User: My target is an NlpE C-terminal OB domain-containing protein from Pedobacter, and my binder is an antibody Fv.

Target: MNTYKKLFIAFFATIFLLYSCSDEKKVDEKSKPTIIKGLYSFGPEIKSFTDCIENKEYWVADSAKTLELAYNNLGFEKPYTPVYIEAECHFVKSDTSINADYDSTMVVTKLIKISKEIPEGPCSQ

Starting binder: VH: QVQLRESGPGLVKPSQTLSLTCTVSGDSVSNEYYVWNWIRQRPGRGLEWIGYILYNGSATYNPSLRSRIAISLETAKNQLSLRLSSVSAADTAIYYCARENLYIGDGFGGGHFDFWGQGTLVTVSS VL: DIQMTQSPSSLSASVGDRVTITCRASHNVDIYVNWYQQKPGKAPKLLIYAASTLQSGVPSRFSGSGSRTDFTLTISSLQPEDFAAYYCQQVIETPTTFGQGTRLEIK

Structure prediction before any mutation:
Amino acid sequence: MNTYKKLFIAFFATIFLLYSCSDEKKVDEKSKPTIIKGLYSFGPEIKSFTDCIENKEYWVADSAKTLELAYNNLGFEKPYTPVYIEAECHFVKSDTSINADYDSTMVVTKLIKISKEIPEGPCSQ
Amino acid sequence: QVQLRESGPGLVKPSQTLSLTCTVSGDSVSNEYYVWNWIRQRPGRGLEWIGYILYNGSATYNPSLRSRIAISLETAKNQLSLRLSSVSAADTAIYYCARENLYIGDGFGGGHFDFWGQGTLVTVSS
Amino acid sequence: DIQMTQSPSSLSASVGDRVTITCRASHNVDIYVNWYQQKPGKAPKLLIYAASTLQSGVPSRFSGSGSRTDFTLTISSLQPEDFAAYYCQQVIETPTTFGQGTRLEIK
Repeated sequence: MNTYKKLFIAFFATIFLLYSCSDEKKVDEKSKPTIIKGLYSFGPEIKSFTDCIENKEYWVADSAKTLELAYNNLGFEKPYTPVYIEAECHFVKSDTSINADYDSTMVVTKLIKISKEIPEGPCSQ
Repeated sequence: QVQLRESGPGLVKPSQTLSLTCTVSGDSVSNEYYVWNWIRQRPGRGLEWIGYILYNGSATYNPSLRSRIAISLETAKNQLSLRLSSVSAADTAIYYCARENLYIGDGFGGGHFDFWGQGTLVTVSS
Repeated sequence: DIQMTQSPSSLSASVGDRVTITCRASHNVDIYVNWYQQKPGKAPKLLIYAASTLQSGVPSRFSGSGSRTDFTLTISSLQPEDFAAYYCQQVIETPTTFGQGTRLEIK
């Protein structure tokens, strides 16, 4: 199982570089996977992530619904209550009408941690 | 083996509510690894996503139909349902339910519809 | 909504041919494109997900490639059972949307 996913990711990273060169002038290349920590907010209109160190906000693309399921399981009555997450992701340029207010979109590939409790640090300030 | 089967009236009159049931066997509608979807195929129009429901009953709808849709789970019967209100001839279509798989092992796959029901034709006509 | 545009709308081909179907997204969809086959009177069948991952049980003559906005489904050596309609789907953003379809017919 894991071997196919790792081979799959390596193959796509190569293709992404080729297509990025042919289609556009640049800033929207798929970046390499990274682990990021910050605040996730979810509701009917907005799905956002805040990097509390950089104080920068991203639209969230969550095609496997990993964050949506985890957020719903926390059981908030009202949307948009921020929760702490740690996730593996990469970033692309925001270029749709739905995410137009955000310069970049966080594409989530794996949820590592979600918590109502915000740990001591940049997000708790 | 996972199987899905749509059922419901094949003929519905304009302005009424279309009600369909999808019966799942070989899996549970409460399985946390799957999302349950409704899709339709109108004549000459290709495939249109209607909405999905999570194992916990939380539903999300296509904005173009959202005011007219209700999707629910009936976990005791291992079923999901679709209600579409105020129908017109434009709602004539084959309606499918589908299972959406969220995983390919380590989480890199994204959602995909790996099992579909056979579809049921609903005709809206007076 | 993200529009998915398939090319060609239809094509005729012979058994043994190499067939290529393309799908273009109106916006960056990363790798989150799936491909389905639909035979007349049947439900769609998943072929490929995440742009290039072959679904279990699908013959290896099917392959997919692409990222961002341009995606390709390839059948390396067409078989009689491959005459069908083919659809791409983006799953990065709600509502998920499908291409208009490509009808593959016997020549």

Where do they meet?

Expert: Every structure and outcome here is predicted, not measured. Numbering is sequential along each chain; H: and L: mark the binder's heavy and light chains, and unprefixed residues are the target's.

The heavy chain covers the Ser63 to Lys65 loop and the helix bearing Glu68, Leu69, Asn72 and Asn73. The light chain meets strand residues Ala61, His90 and Val107, and the loop around Asp95.

User: Would changing H:glycine 111 to serine weaken or strengthen binding?

Expert: This CDR-H3 glycine makes a backbone-to-backbone hydrogen bond with Ser63. The mutant is predicted to bind far more strongly and becomes the incumbent, the base for further changes. Serine only grazes Ser63 and Lys65, but the binder repositions, adding an H:Arg66 salt bridge to Glu45 and an L:Val91 backbone bond to Ser63. The benefit may therefore be indirect.

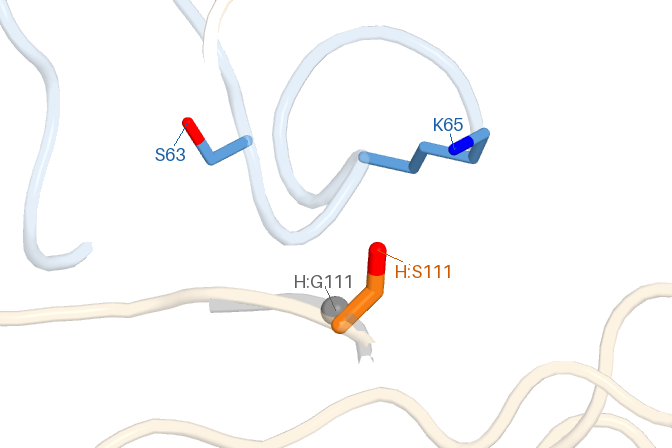
H:glycine 111 to serine beside Ser63 and Lys65, with the old residue gray, the new orange and the target blue. Each close-up shows one of several predicted models, with close polar atoms joined by dashes; a bond that most other predictions lack is treated as absent in the text.

User: Summarise the binding consequence of H:leucine 102 to phenylalanine.

Expert: This CDR-H3 leucine rests against Ala64 and Lys65. Predicted binding is greatly reduced. No reliable pose emerges, so crowding by the ring is only a guess.

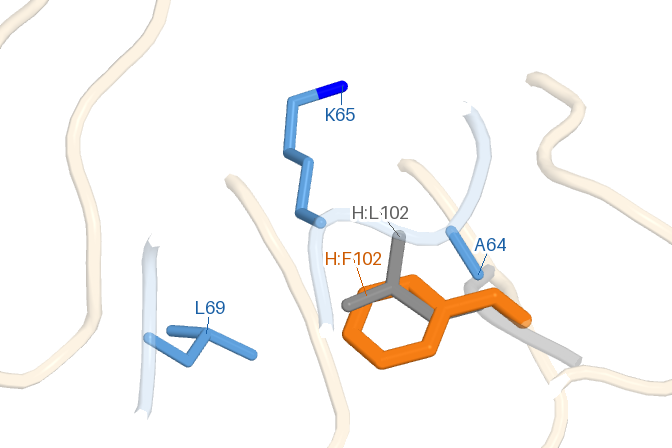
H:leucine 102 to phenylalanine, overlaid on the earlier pose near Ala64, Lys65 and Leu69.

User: Were the binder to carry L:tyrosine 32 to tryptophan, how would it fare?

Expert: This CDR-L1 tyrosine lies against Ser63 and Val107. The mutant likely fares far worse than the incumbent. Tryptophan merely brushes both, while L:Val91 loses its Ser63 bond and L:Glu93 leaves Ile98. The larger ring probably fits poorly.

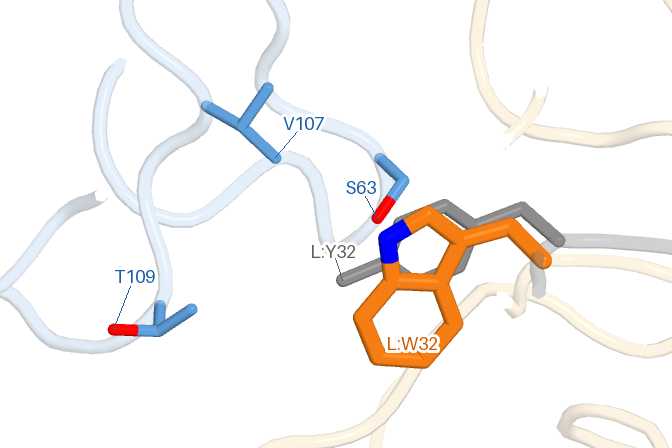
L:tyrosine 32 to tryptophan, with Ser63, Val107 and Thr109.

User: Would L:tyrosine 32 to phenylalanine, at those same contacts, bind more weakly or strongly?

Expert: More weakly, the predictions say. The ring keeps Ser63 but loses Val107, suggesting that the hydroxyl helps seat it.

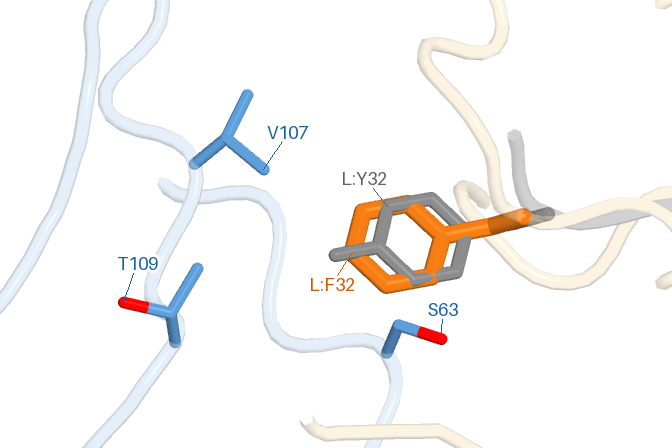
L:tyrosine 32 to phenylalanine, with Ser63, Val107 and Thr109.

User: Summarise the effect of H:tyrosine 55 to lysine with H:phenylalanine 108 to histidine.

Expert: The CDR-H2 tyrosine covers Leu69 and hydrogen-bonds to Asn73; the CDR-H3 phenylalanine grazes Thr109. Predicted binding is about unaltered, so the incumbent stays. Lysine only skims Asn73, but new hydrogen bonds, from histidine to Lys30 and H:Asn56 to Asn72, may compensate.

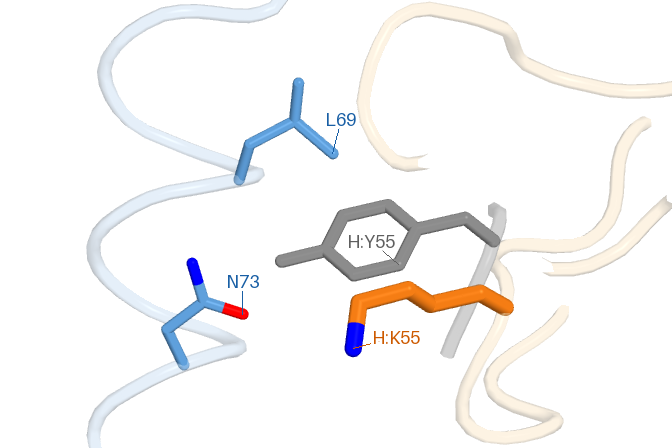
H:tyrosine 55 to lysine, with Leu69 and Asn73.

User: How would H:isoleucine 104 to glutamate with L:histidine 27 to asparagine fare?

Expert: The CDR-H3 isoleucine brushes Ala64, Thr66 and Thr109; the CDR-L1 histidine meets Asp95 and Thr96, bonding to the former's backbone. The pair likely fares far worse. Asparagine preserves those contacts, but glutamate finds no steady partner, the pose moves and the L:Val91 bond disappears. The new charge is a suspect, though not isolated.

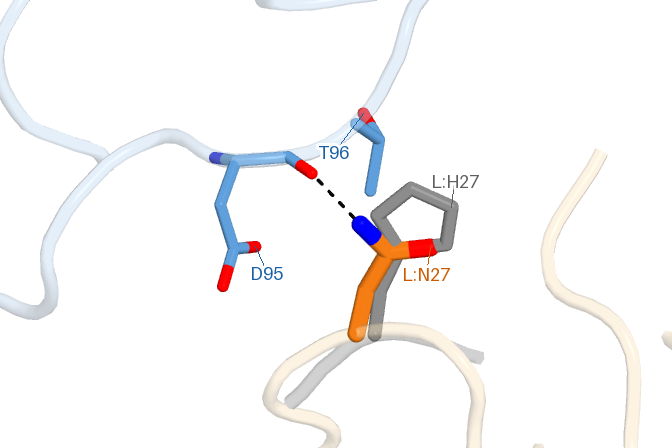
L:histidine 27 to asparagine, with Asp95 and Thr96.

User: Would H:asparagine 56 to tyrosine with L:tyrosine 32 to arginine weaken or strengthen binding?

Expert: The CDR-H2 asparagine skims Asn72 and Asn73, while L:Tyr32 covers Ser63 and Val107. Much weaker binding is expected. There is no dependable pose to explain it, though the result fits the sensitivity of L:Tyr32.

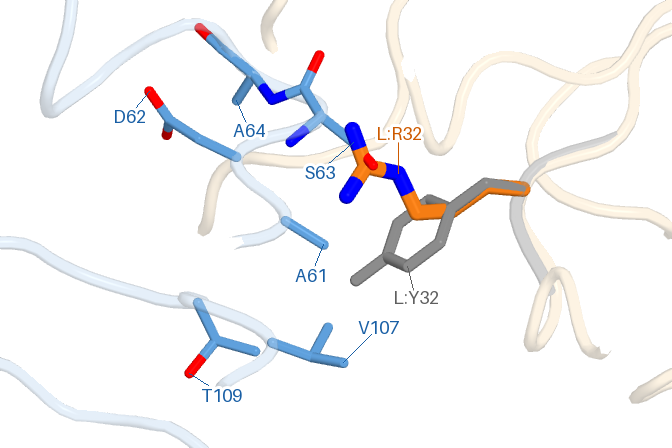
L:tyrosine 32 to arginine, overlaid on the earlier pose near Ala61, Ser63 and Val107.

User: Summarise the effect of H:tyrosine 103 to leucine with L:aspartate 30 to glycine.

Expert: The CDR-H3 tyrosine grazes Ala64; the CDR-L1 aspartate hydrogen-bonds to His90. Computed binding falls sharply. Neither replacement holds a contact, and the shifted binder loses the L:Val91 bond and L:Glu93's contact with Ile98. Losing the His90 bond plausibly contributes, but either change could be responsible.

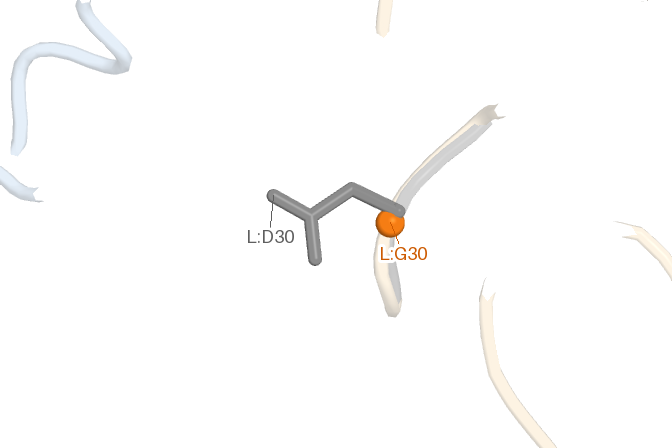
L:aspartate 30 to glycine, with the earlier binder overlaid on the mutant's pose.

User: How would H:tyrosine 55 to histidine with H:glycine 110 to glutamine fare?

Expert: The tyrosine engages Leu69 and Asn73; the CDR-H3 glycine brushes Ser63 and Ala64. This mutant is likely worse than the incumbent. Histidine only skims the tyrosine's partners, glutamine grazes Ala64, and the L:Val91 bond goes. Both looser helix packing and added loop bulk could matter.

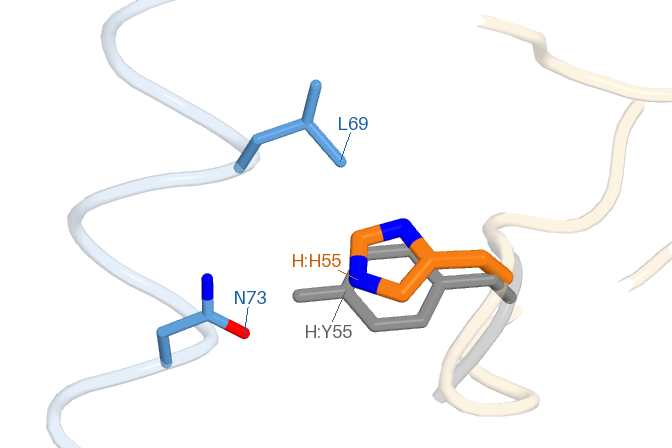
H:tyrosine 55 to histidine, with Leu69 and Asn73.

User: Would H:glycine 110 to aspartate alone, beside Ser63 and Ala64, bind more weakly or strongly?

Expert: More weakly, by prediction. The same faint contacts remain, so they don't explain it. Perhaps the loop needs glycine's flexibility.

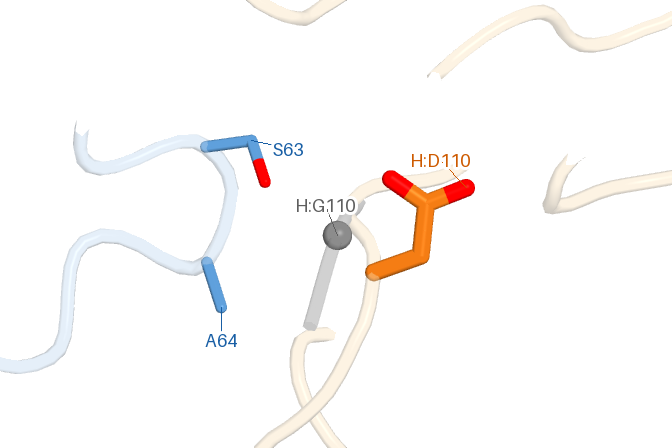
H:glycine 110 to aspartate, with Ser63 and Ala64.

User: Summarise the effect of H:asparagine 56 to serine with H:leucine 102 to valine.

Expert: The asparagine lightly touches Asn72 and Asn73; the leucine sits against Ala64 and Lys65. Predicted binding is enhanced, making this the incumbent. Serine hydrogen-bonds to Asn72, and valine adds Leu69 to leucine's contacts. H:Ser111 gains a backbone bond with Ser63, though the Glu45 salt bridge goes. Shorter side chains may settle closer to the helix, but neither earns sole credit.

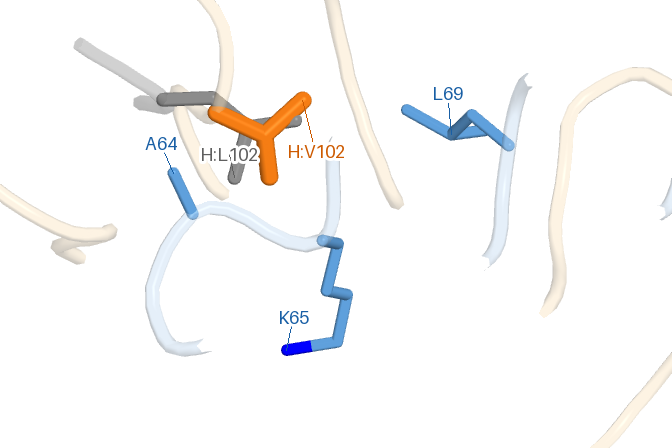
H:leucine 102 to valine, with Ala64, Lys65 and Leu69.

User: How would H:aspartate 106 to serine with L:tyrosine 32 to glutamate fare?

Expert: The CDR-H3 aspartate grazes Thr109; the tyrosine covers Ser63 and Val107. The mutant likely fares far worse. Serine has no lasting contact, and glutamate bonds to Ser63 but leaves Val107. The binder moves, parting H:Val102 from Leu69 and breaking both backbone bonds to Ser63. A carboxylate probably cannot replace the ring's packing.

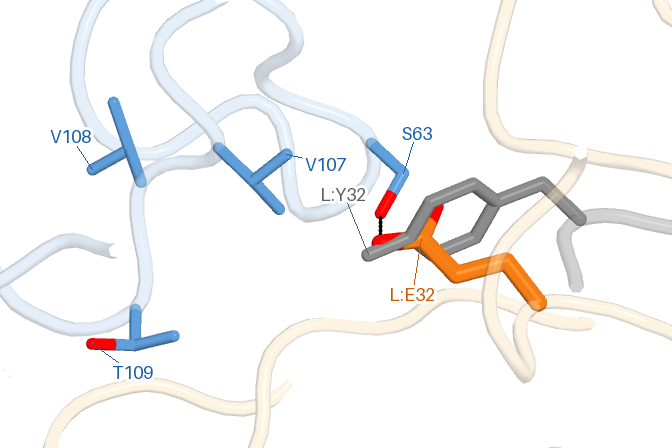
L:tyrosine 32 to glutamate, with Ser63, Val107, Val108 and Thr109.

User: Would L:isoleucine 92 to phenylalanine weaken or strengthen binding?

Expert: This CDR-L3 isoleucine rests on Ala61. Stronger binding is predicted, and the mutant becomes the incumbent. Phenylalanine reaches both Ala61 and Val107, probably burying more of this nonpolar strand surface.

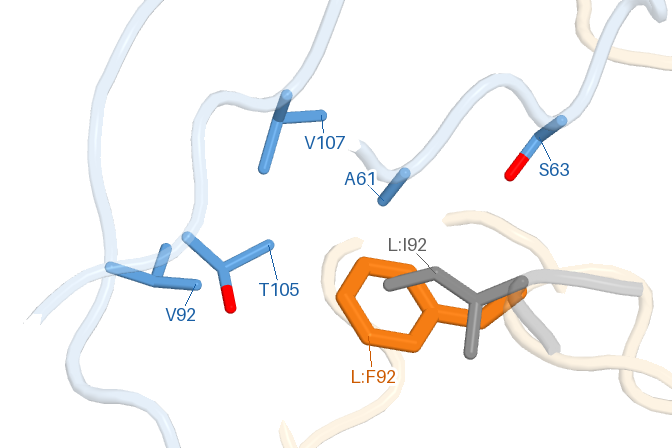
L:isoleucine 92 to phenylalanine, with target residues Ala61, Val92, Thr105 and Val107.

User: Summarise the effect of H:leucine 54 to glutamate with L:histidine 27 to arginine.

Expert: The CDR-H2 leucine lies along Glu68, Leu69 and Asn72; the histidine meets Asp95 and Thr96. Modelled binding is greatly reduced. Glutamate keeps Leu69 and bonds to Asn72 and Asn73, while arginine hardly reaches Asp95. In the altered pose L:Glu93 bonds to Trp59, but H:Tyr55 and H:Ser56 lose their hold on the helix. The new bonds seem not to repay the lost contacts.

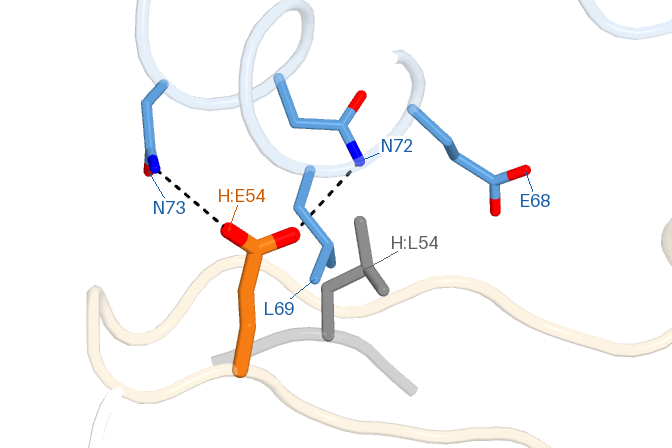
H:leucine 54 to glutamate, with Glu68, Leu69, Asn72 and Asn73.

User: How would H:valine 102 to phenylalanine with L:asparagine 28 to arginine fare?

Expert: The valine contacts Ala64, Lys65 and Leu69; the CDR-L1 asparagine has a backbone bond to Asp95. The pair is likely far worse. Phenylalanine misses Leu69, and arginine trades Asp95 for target Val92. As the binder shifts, H:Ser111's bonds to Ser63 and H:Glu100's packing against Lys65 vanish. As before, the ring may be too bulky here.

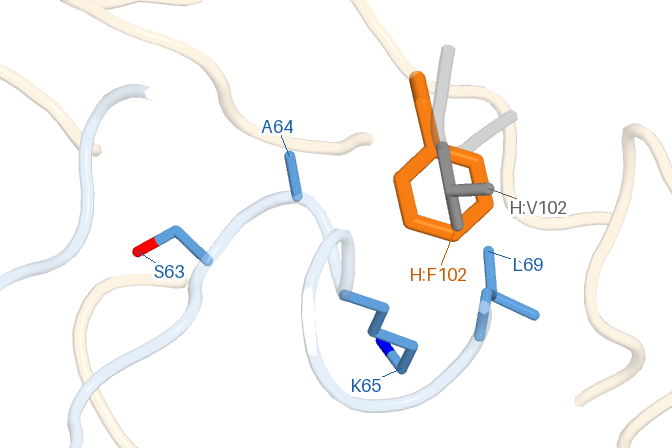
H:valine 102 to phenylalanine, with Ser63, Ala64, Lys65 and Leu69.

User: Would H:serine 58 to arginine bind more weakly or strongly?

Expert: This CDR-H2 serine just reaches Asn72. Probably neither: predicted binding is roughly equal, and the incumbent stays. Arginine hydrogen-bonds to Asn72 and the Phe76 backbone, but immobilising its long side chain may cancel the gain.

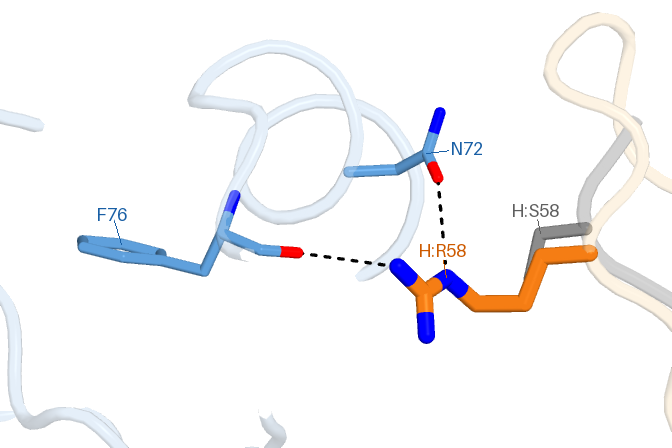
H:serine 58 to arginine, with Asn72 and Phe76.

User: Which design is best overall?

Expert: The one combining H:glycine 111 to serine, H:asparagine 56 to serine, H:leucine 102 to valine and L:isoleucine 92 to phenylalanine. It is predicted to bind far better than the start, with a confidently modelled interface.

Final binder: VH: QVQLRESGPGLVKPSQTLSLTCTVSGDSVSNEYYVWNWIRQRPGRGLEWIGYILYSGSATYNPSLRSRIAISLETAKNQLSLRLSSVSAADTAIYYCARENVYIGDGFGGSHFDFWGQGTLVTVSS VL: DIQMTQSPSSLSASVGDRVTITCRASHNVDIYVNWYQQKPGKAPKLLIYAASTLQSGVPSRFSGSGSRTDFTLTISSLQPEDFAAYYCQQVFETPTTFGQGTRLEIK

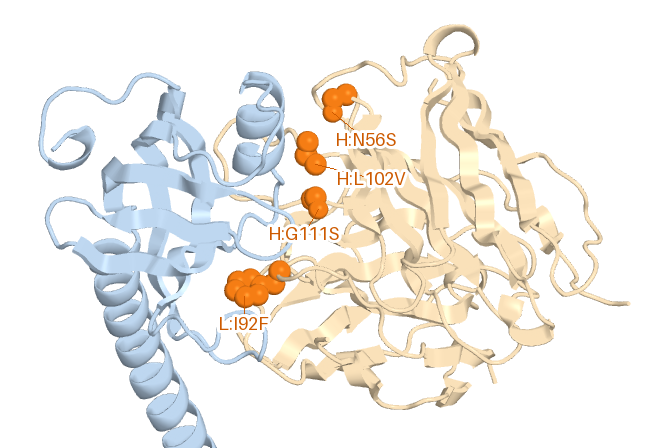
The final complex, with the target pale blue, the binder pale orange and changed side chains as orange spheres.

User: What does this target want from a binder?

Expert: Around Ser63, the predictions favor serine at H:111, glycine at H:110, and backbone hydrogen bonds from H:Ser111 and L:Val91. Lys65 takes a salt bridge from H:Glu100 and packing from H:Val35 and a compact aliphatic residue at H:102. Along the helix, they favor nonpolar H:Leu54, with hydroxyl-bearing H:Tyr52, H:Ser56 and H:Tyr55 bonding to Glu68, Asn72 and Asn73 respectively.

Over Val107, they favor two aromatics, tyrosine specifically at L:32 and phenylalanine at L:92. Polar L:Asp30 holds His90, while L:His27, L:Asn28 and L:Glu93 hold the Asp95 loop.

They argue against phenylalanine at H:102, replacing L:Tyr32, and aspartate at H:110; glutamate at H:54 or H:104 is suspect only from paired changes. Extra hydrogen bonds alone promise little, especially when existing packing is lost.